A target arginine sits on a loop at one end of this site, where both helices of a 65-residue minibinder reach it. The target is an HxlR-family transcriptional regulator from Stackebrandtia nassauensis. Every structure here is computed, and every binding outcome is inferred from those models rather than measured.

Target sequence: MMDVMALGKGYGNQDCSMARGLELVGERWTLLIVRDAFYGVRRFSDFLAHLEIPRAVLSERLQYLTDMGVLSKDSHEGSTRAEYALTDTGLALWPVLASLSQWSNEYLHSEAGPYLIYEHDPCGTELADRLNCPTCGERVRLADIATSPGPAANRTRDDVVSRSLLKRRRLLDPIR

Starting binder: SSEEREKEIAEVRADLAGAQAALEQLYREYADAIASGDLTEEQRRQIGGQQQDIIELQQELAALQ

Predicted complex (target, then binder):
Amino acid sequence: MMDVMALGKGYGNQDCSMARGLELVGERWTLLIVRDAFYGVRRFSDFLAHLEIPRAVLSERLQYLTDMGVLSKDSHEGSTRAEYALTDTGLALWPVLASLSQWSNEYLHSEAGPYLIYEHDPCGTELADRLNCPTCGERVRLADIATSPGPAANRTRDDVVSRSLLKRRRLLDPIR
Amino acid sequence: SSEEREKEIAEVRADLAGAQAALEQLYREYADAIASGDLTEEQRRQIGGQQQDIIELQQELAALQ
Repeated sequence: MMDVMALGKGYGNQDCSMARGLELVGERWTLLIVRDAFYGVRRFSDFLAHLEIPRAVLSERLQYLTDMGVLSKDSHEGSTRAEYALTDTGLALWPVLASLSQWSNEYLHSEAGPYLIYEHDPCGTELADRLNCPTCGERVRLADIATSPGPAANRTRDDVVSRSLLKRRRLLDPIR
Repeated sequence: SSEEREKEIAEVRADLAGAQAALEQLYREYADAIASGDLTEEQRRQIGGQQQDIIELQQELAALQ
């Protein structure tokens, strides 16, 4: 039986890991949502404001990422409002994001340079590949990565996420 | 506290209004596909997602009141 689905929604006849990965992360907006979760975005309204994504698309993507175990959806004590956070499965996507960004910086050149600078927080060394610290000679822990605004940081946006990223922050620390 | 509860009620009401508006926009945007029975899987998920969001937000609001 052939599994015929719309572009980006079904690769059932492709029996490879790349196709399986793309089933999960290959739709428009999905990796940007995951990126924002690494920045510490937890609330639906903050994803919505920062990405300027249509509400219905955001809702569907967050539900799908939750169903597939990339995000968890929980309420904090004393509230019914949901927050989203990366699971261990979701955290394992960091090298995918890092590699895509490096490729894009090299081949899809931006005159302004990078949006964020990534550093190994314990020692202050810039992480050019966002994965390895050349000073410490090791793969860094995600909790030890810090971000600071880069030359291309856009200061015209006033949503809470954009404003928060203009300061030095630890990766994964909740924005609010 | 009563103040925290009032803030949460206002947030849920705003989110509910947003979900209702988004669902109405989807019905307008996909009107031809609905009429012909030709919704894509993504379109079905978007509509279903907003319908489910509305149900859950209504339940949240009822629980706060």

That arginine is the target's Arg81. At the start it meets the binder's Glu8, Val12 and Asp15 on helix 1 and Glu60 on helix 2. Helix 2 also runs along the target's helical stretch from Arg55 to Arg61.

## Step 1: G49A

Following G49A, the complex shows improved predicted binding. Gly49 only grazes the target's Ser59, whereas Ala49 packs against the target's Ser59 and Glu60, with backbone hydrogen bonding to its Ser59 and Gln63. The methyl probably fills a small gap and steadies helix 2. This becomes the working design.

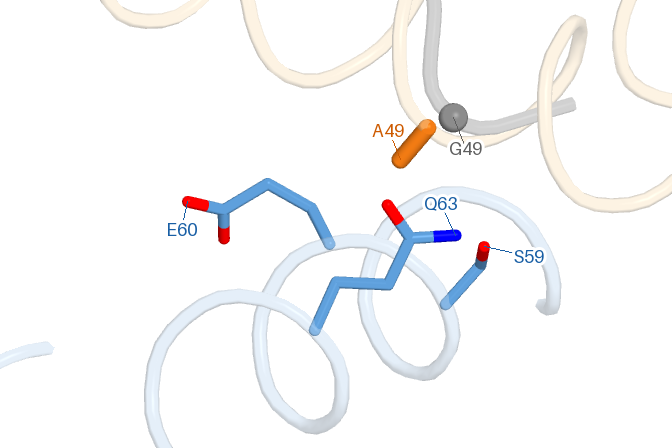
G49A near the target's Ser59, Glu60 and Gln63, with the old residue gray, the new orange and the target blue. Throughout, dashed lines are the polar contacts of just the one model drawn; a bond that most other predictions lack is treated as absent in the text.

## Step 2: Q46W

The Q46W variant is predicted to bind far less tightly than the working design. Gln46 rests against the target's Glu60, but with tryptophan no reliable pose emerges. The indole may be too bulky here. Gln46 stays.

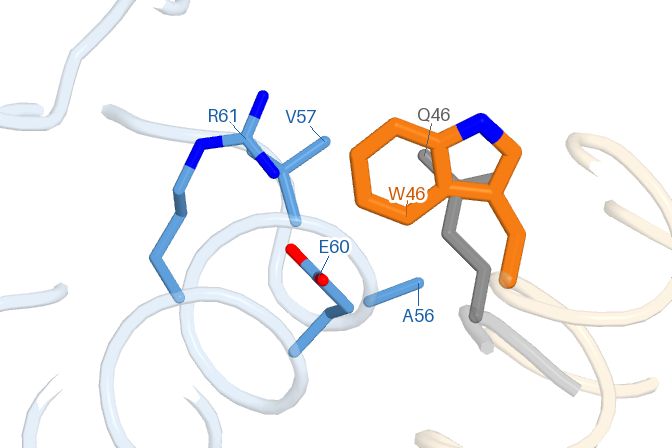
Q46W beside the target's Ala56, Val57, Glu60 and Arg61.

## Step 3: G18W, R45F, D53N

For this binder, G18W, R45F and D53N together severely hinder predicted binding. Beforehand, Gly18 skims the target's Arg55, Arg45 forms salt bridges with its Glu27 and Glu60, and Asp53 hydrogen-bonds to its Ser59 and Gln63. The variant cannot be placed confidently, so added bulk and lost charge both remain suspects. It is dropped.

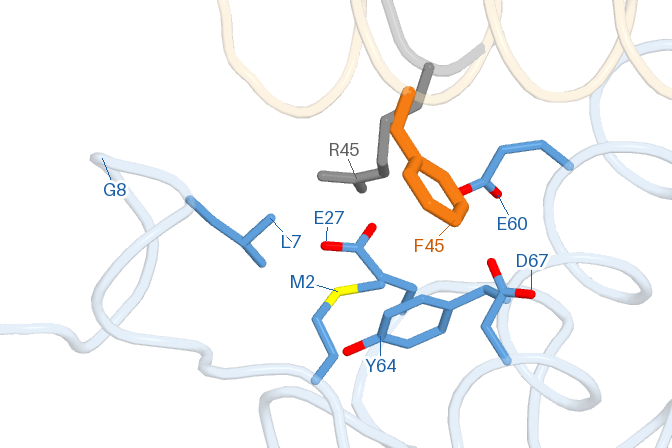
R45F among target residues including Glu27, Glu60 and Tyr64.

## Step 4: S2E

The modelled interaction is essentially unaffected by S2E. Neither serine nor glutamate holds a contact with the target from this end of helix 1. Ser2 is retained.

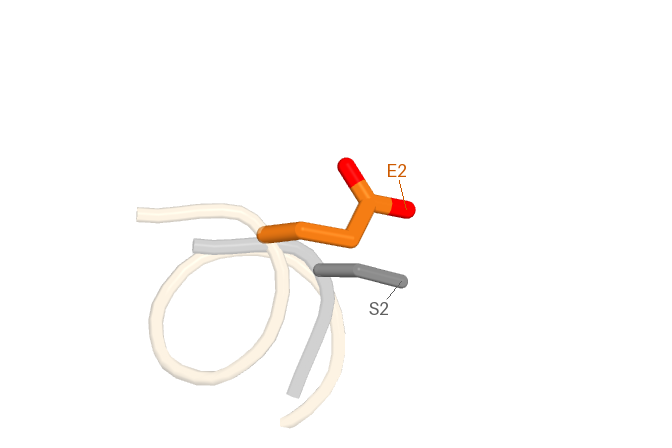
S2E, with no target residue near enough to draw.

## Step 5: D15N, Q52L, E56F

Following D15N, Q52L and E56F, predicted binding is greatly impaired. In the working design, Asp15 pairs with the target's Arg81, Glu56 pairs with its Lys73, and Gln52 brushes its Gln63. The variant has no dependable pose. Removing acids that face basic residues is a plausible cause, though no change is isolated. None is kept.

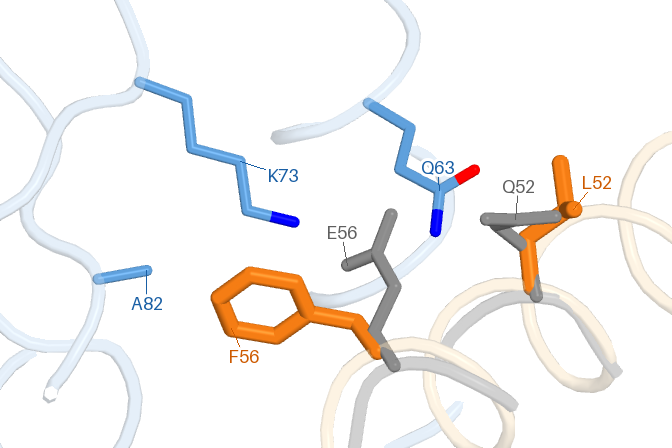
E56F and Q52L laid onto the earlier pose, near the target's Gln63, Lys73 and Ala82.

## Step 6: R45N, A49S, E60Y

The variant with R45N, A49S and E60Y is expected to bind much less tightly. The changes remove Arg45's charge pairing with the target's Glu27 and Glu60, make the packed Ala49 polar, and take away the acid that binder position 60 offers the target's Arg81. Any could contribute, and the pose is too uncertain to say which. The working design stands.

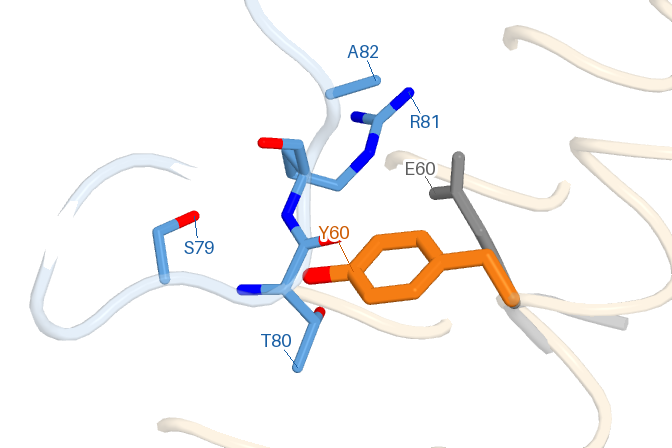
E60Y laid onto the earlier pose, beside the target's Ser79, Thr80, Arg81 and Ala82.

## Step 7: Q50T

Q50T helps predicted binding. Gln50 packs on the target's Ala56 and hydrogen-bonds to its Ser59, while Thr50 only lightly touches either. Farther along, the binder's Glu60 gains packing against the target's Arg81. The local contacts do not explain the improvement, though a shorter side chain may let the helix settle better. Thr50 is carried forward.

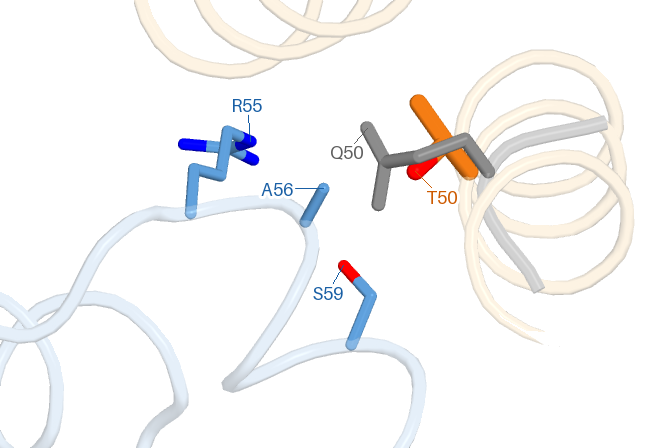
Q50T facing the target's Arg55, Ala56 and Ser59.

## Step 8: A22T

With A22T, the computed interaction is about the same. Ala22 packs against the target's Arg55, and threonine extends this to its Ala56. The binder's Arg45 gains a salt bridge to the target's Glu27 but nears its like-charged Arg61, and Gln46 loses packing on the target's Glu60. These shifts may cancel. Ala22 stays.

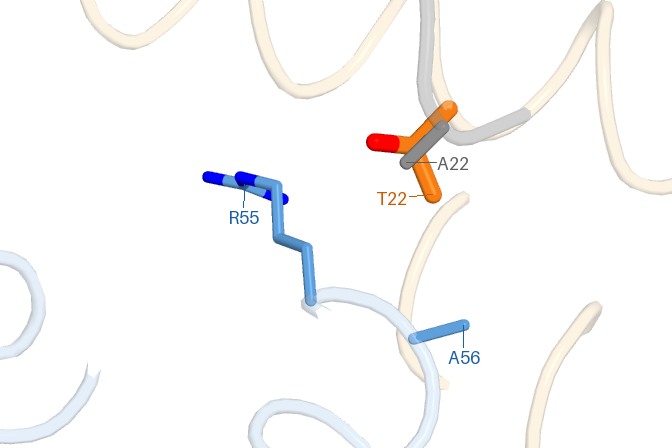
A22T next to the target's Arg55 and Ala56.

## Step 9: D53L

Following D53L, the complex shows sharply impaired predicted binding. Asp53 hydrogen-bonds to the target's Ser59, whereas leucine packs on its Phe44, and the binder's Glu8 loses a hydrogen bond to the target's Thr80. Hydrophobic contact seems a poor substitute for a carboxylate between a serine hydroxyl and the target's Arg55, its salt-bridge partner in the starting model. Asp53 is retained.

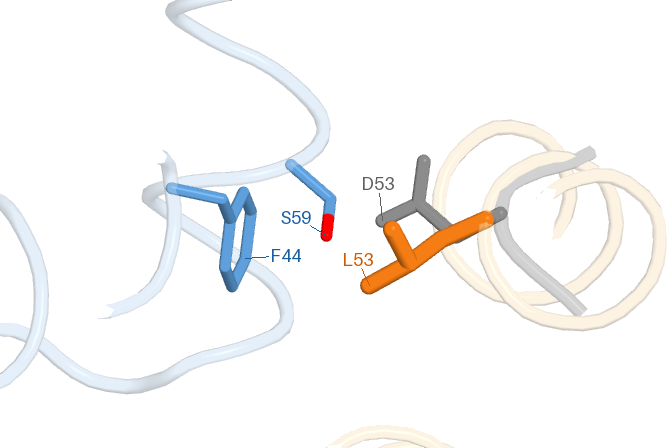
D53L with the target's Phe44 and Ser59.

## Step 10: L26R, D53Q, E60D

The L26R, D53Q and E60D variant is modelled as binding far less tightly. The original Leu26 covers the target's Ala56, Asp53 bonds to its Ser59, and the binder's Glu60 lies against its Thr80 and pairs with its Arg81. No trustworthy pose remains. Losing Asp53 fits step 9, but the new positive charge or the shortened acid could also matter. All are discarded.

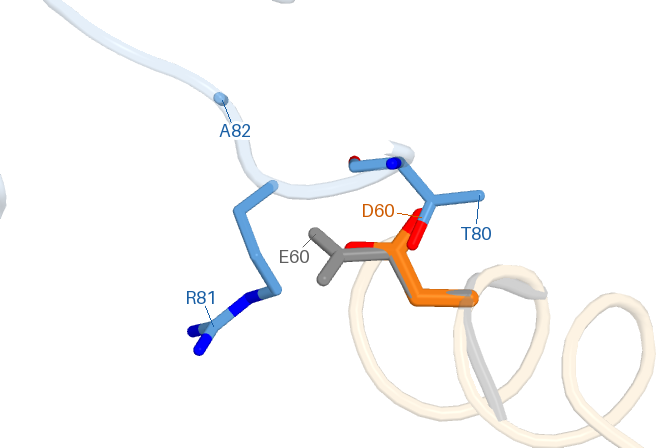
E60D laid onto the earlier pose, near the target's Thr80, Arg81 and Ala82.

## Step 11: R45P

For this binder, R45P hinders predicted binding. Proline still packs against the target's Glu60 but cannot keep arginine's salt bridge to it, and the binder's Glu42 loses its pairing with the target's Arg61. These losses, perhaps with helix distortion, seem to outweigh relief from the target's like-charged Lys9. Arg45 stays.

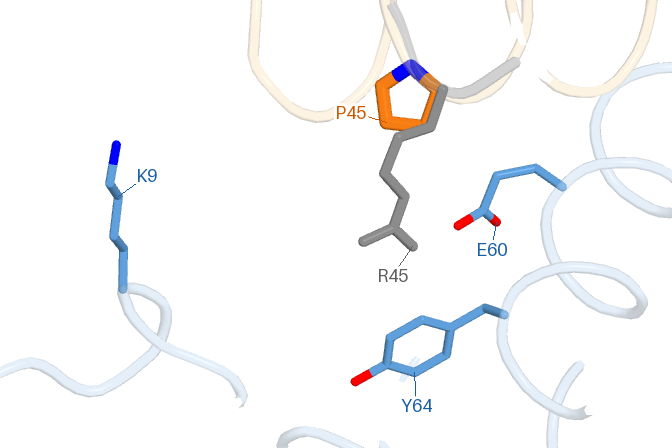
R45P near the target's Lys9, Glu60 and Tyr64.

## Step 12: L57G

The predicted interaction suffers with L57G. Leu57 makes only glancing contact with the target's Arg55 and Arg81, and glycine makes no lasting contact. So small a loss hardly explains the result; glycine may instead loosen helix 2. Leu57 is kept.

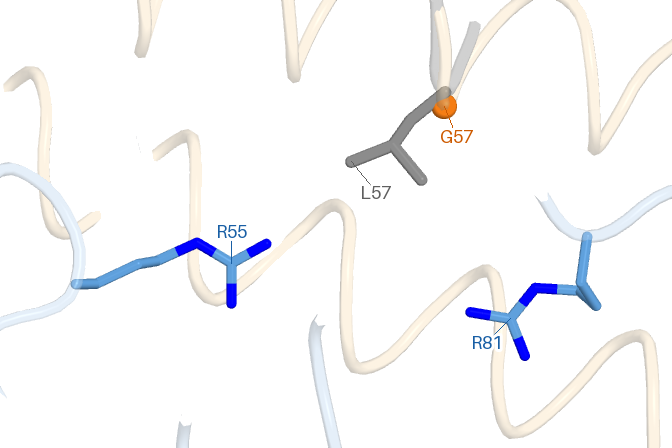
L57G beside the target's Arg55 and Arg81.

## Step 13: E41D, Q46L, I55E

Following E41D, Q46L and I55E, predicted binding improves. Gln46 packs on the target's Ala56 and Glu60, while Leu46 packs on its Val57 and Glu60, a sensible setting for an aliphatic side chain. Binder positions 41 and 55 hold no steady contact before or after. Salt bridges return between Arg45 and the target's Glu27, and between Asp53 and the target's Arg55. Leucine is an appealing explanation, but it is not tested alone. All three enter the working design.

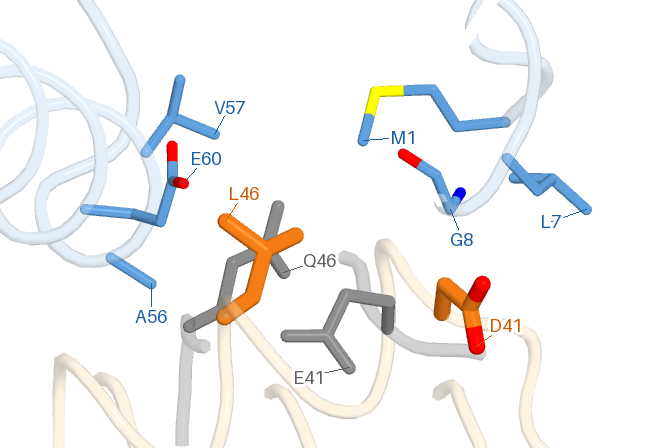
Q46L and E41D with target residues including Ala56, Val57 and Glu60.

## Step 14: A19S, L46M, E60H

The variant carrying A19S, L46M and E60H is predicted to bind less tightly. Position 19 trades packing on the target's Arg55 for a hydrogen bond, and Met46 adds the target's Ala56 to leucine's contacts. His60 replaces the salt bridge to the target's Arg81 with loop packing and hydrogen bonds to the backbone of its Ser79 and Thr80. The pose shifts, and the binder's Glu8 and Val12 stop packing on that arginine, which may outweigh the new contacts. The set is rejected.

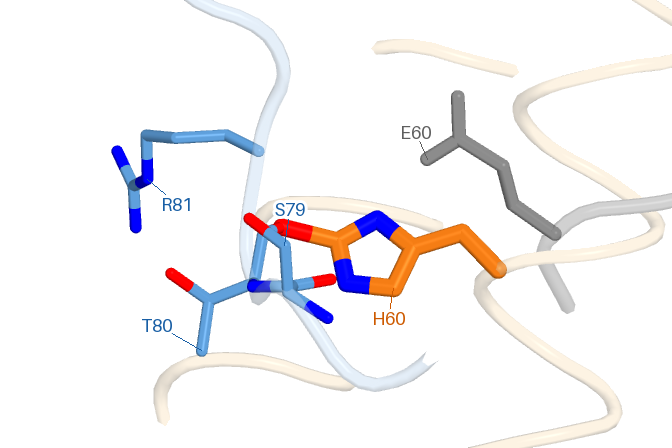
E60H against the target's Ser79, Thr80 and Arg81.

## Step 15: D15E, A21E, E42L

Together, D15E, A21E and E42L are roughly neutral for predicted binding. Glu15 preserves aspartate's salt bridge to the target's Arg81, and position 21 stays out of contact. Leu42 removes a like-charge approach to the target's Glu27 but forms no steady contact itself. Either acid appears workable at position 15. The working design is unchanged.

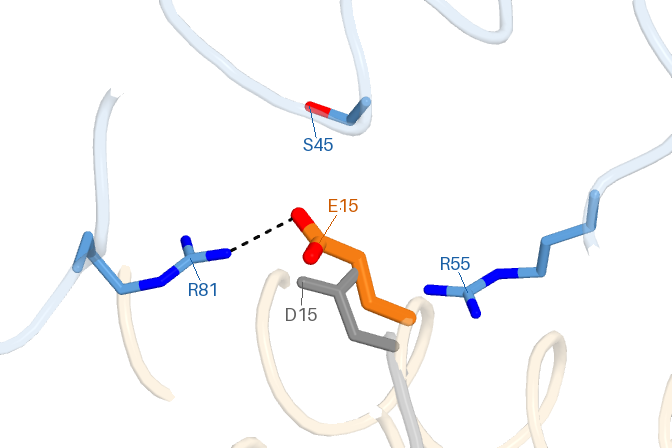
D15E near the target's Ser45, Arg55 and Arg81.

## Step 16: D15M, E42K, L46F

With D15M, E42K and L46F, the modelled interaction suffers badly. Met15 gives up the salt bridge to the target's Arg81 and packs on its Phe44 and Ser45, while the binder's Glu8 and Val12 lose their packing on that arginine. Lys42 turns repulsion from the target's Glu27 into a salt bridge, but Arg45 loses its own bridge there. Phe46 keeps leucine's partners. The weakened hold on the loop is a likely contributor, though not isolated. None is adopted.

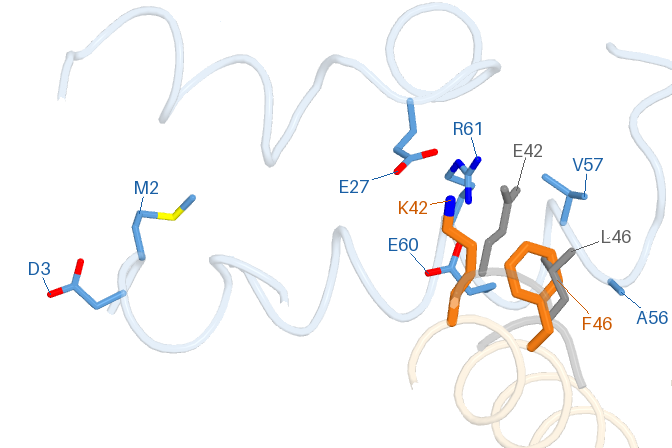
L46F and E42K with target residues including Glu27, Val57, Glu60 and Arg61.

## The resulting design

The best design is that of step 13, carrying E41D, Q46L, G49A, Q50T and I55E. Its interface is confidently modelled, and it is predicted to bind far better than the start.

Final binder: SSEEREKEIAEVRADLAGAQAALEQLYREYADAIASGDLTDEQRRLIGATQQDIEELQQELAALQ

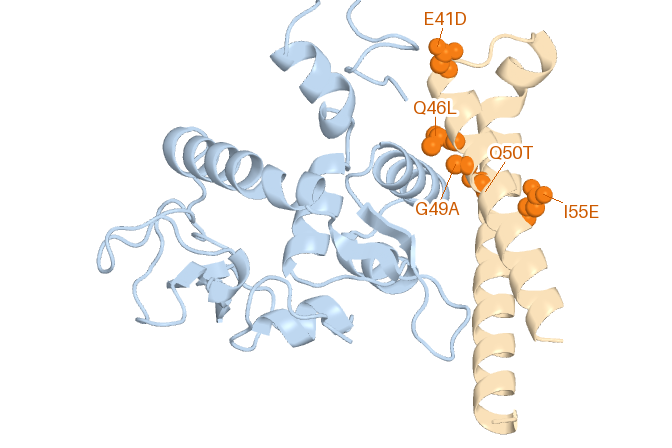
The whole final complex, with the target pale blue, the binder pale orange and the changed side chains as orange spheres.

## What the target wants

The predictions favor acids facing the target's basic residues. The binder's Glu11, Asp15 and Glu60 pair with the target's Arg81, while Glu8 and Val12 pack against it. Asp53 links the target's Arg55 and Ser59, and Glu56 meets its Lys73. In the opposite polarity, the binder's Arg45 engages the target's Glu27 and Glu60.

Along the target's helix, the models favor modest side chains: alanine at binder position 49, threonine at 50 and, less certainly, leucine at 46. The binder's Ala19 and Ala22 rest on the target's Arg55, and Leu26 on its Ala56.

Single changes argue against tryptophan at binder position 46, leucine at 53, proline at 45 and glycine at 57. Combined changes suggest, more tentatively, that giving up the acids around the target's Arg81 costs predicted binding even when new packing appears.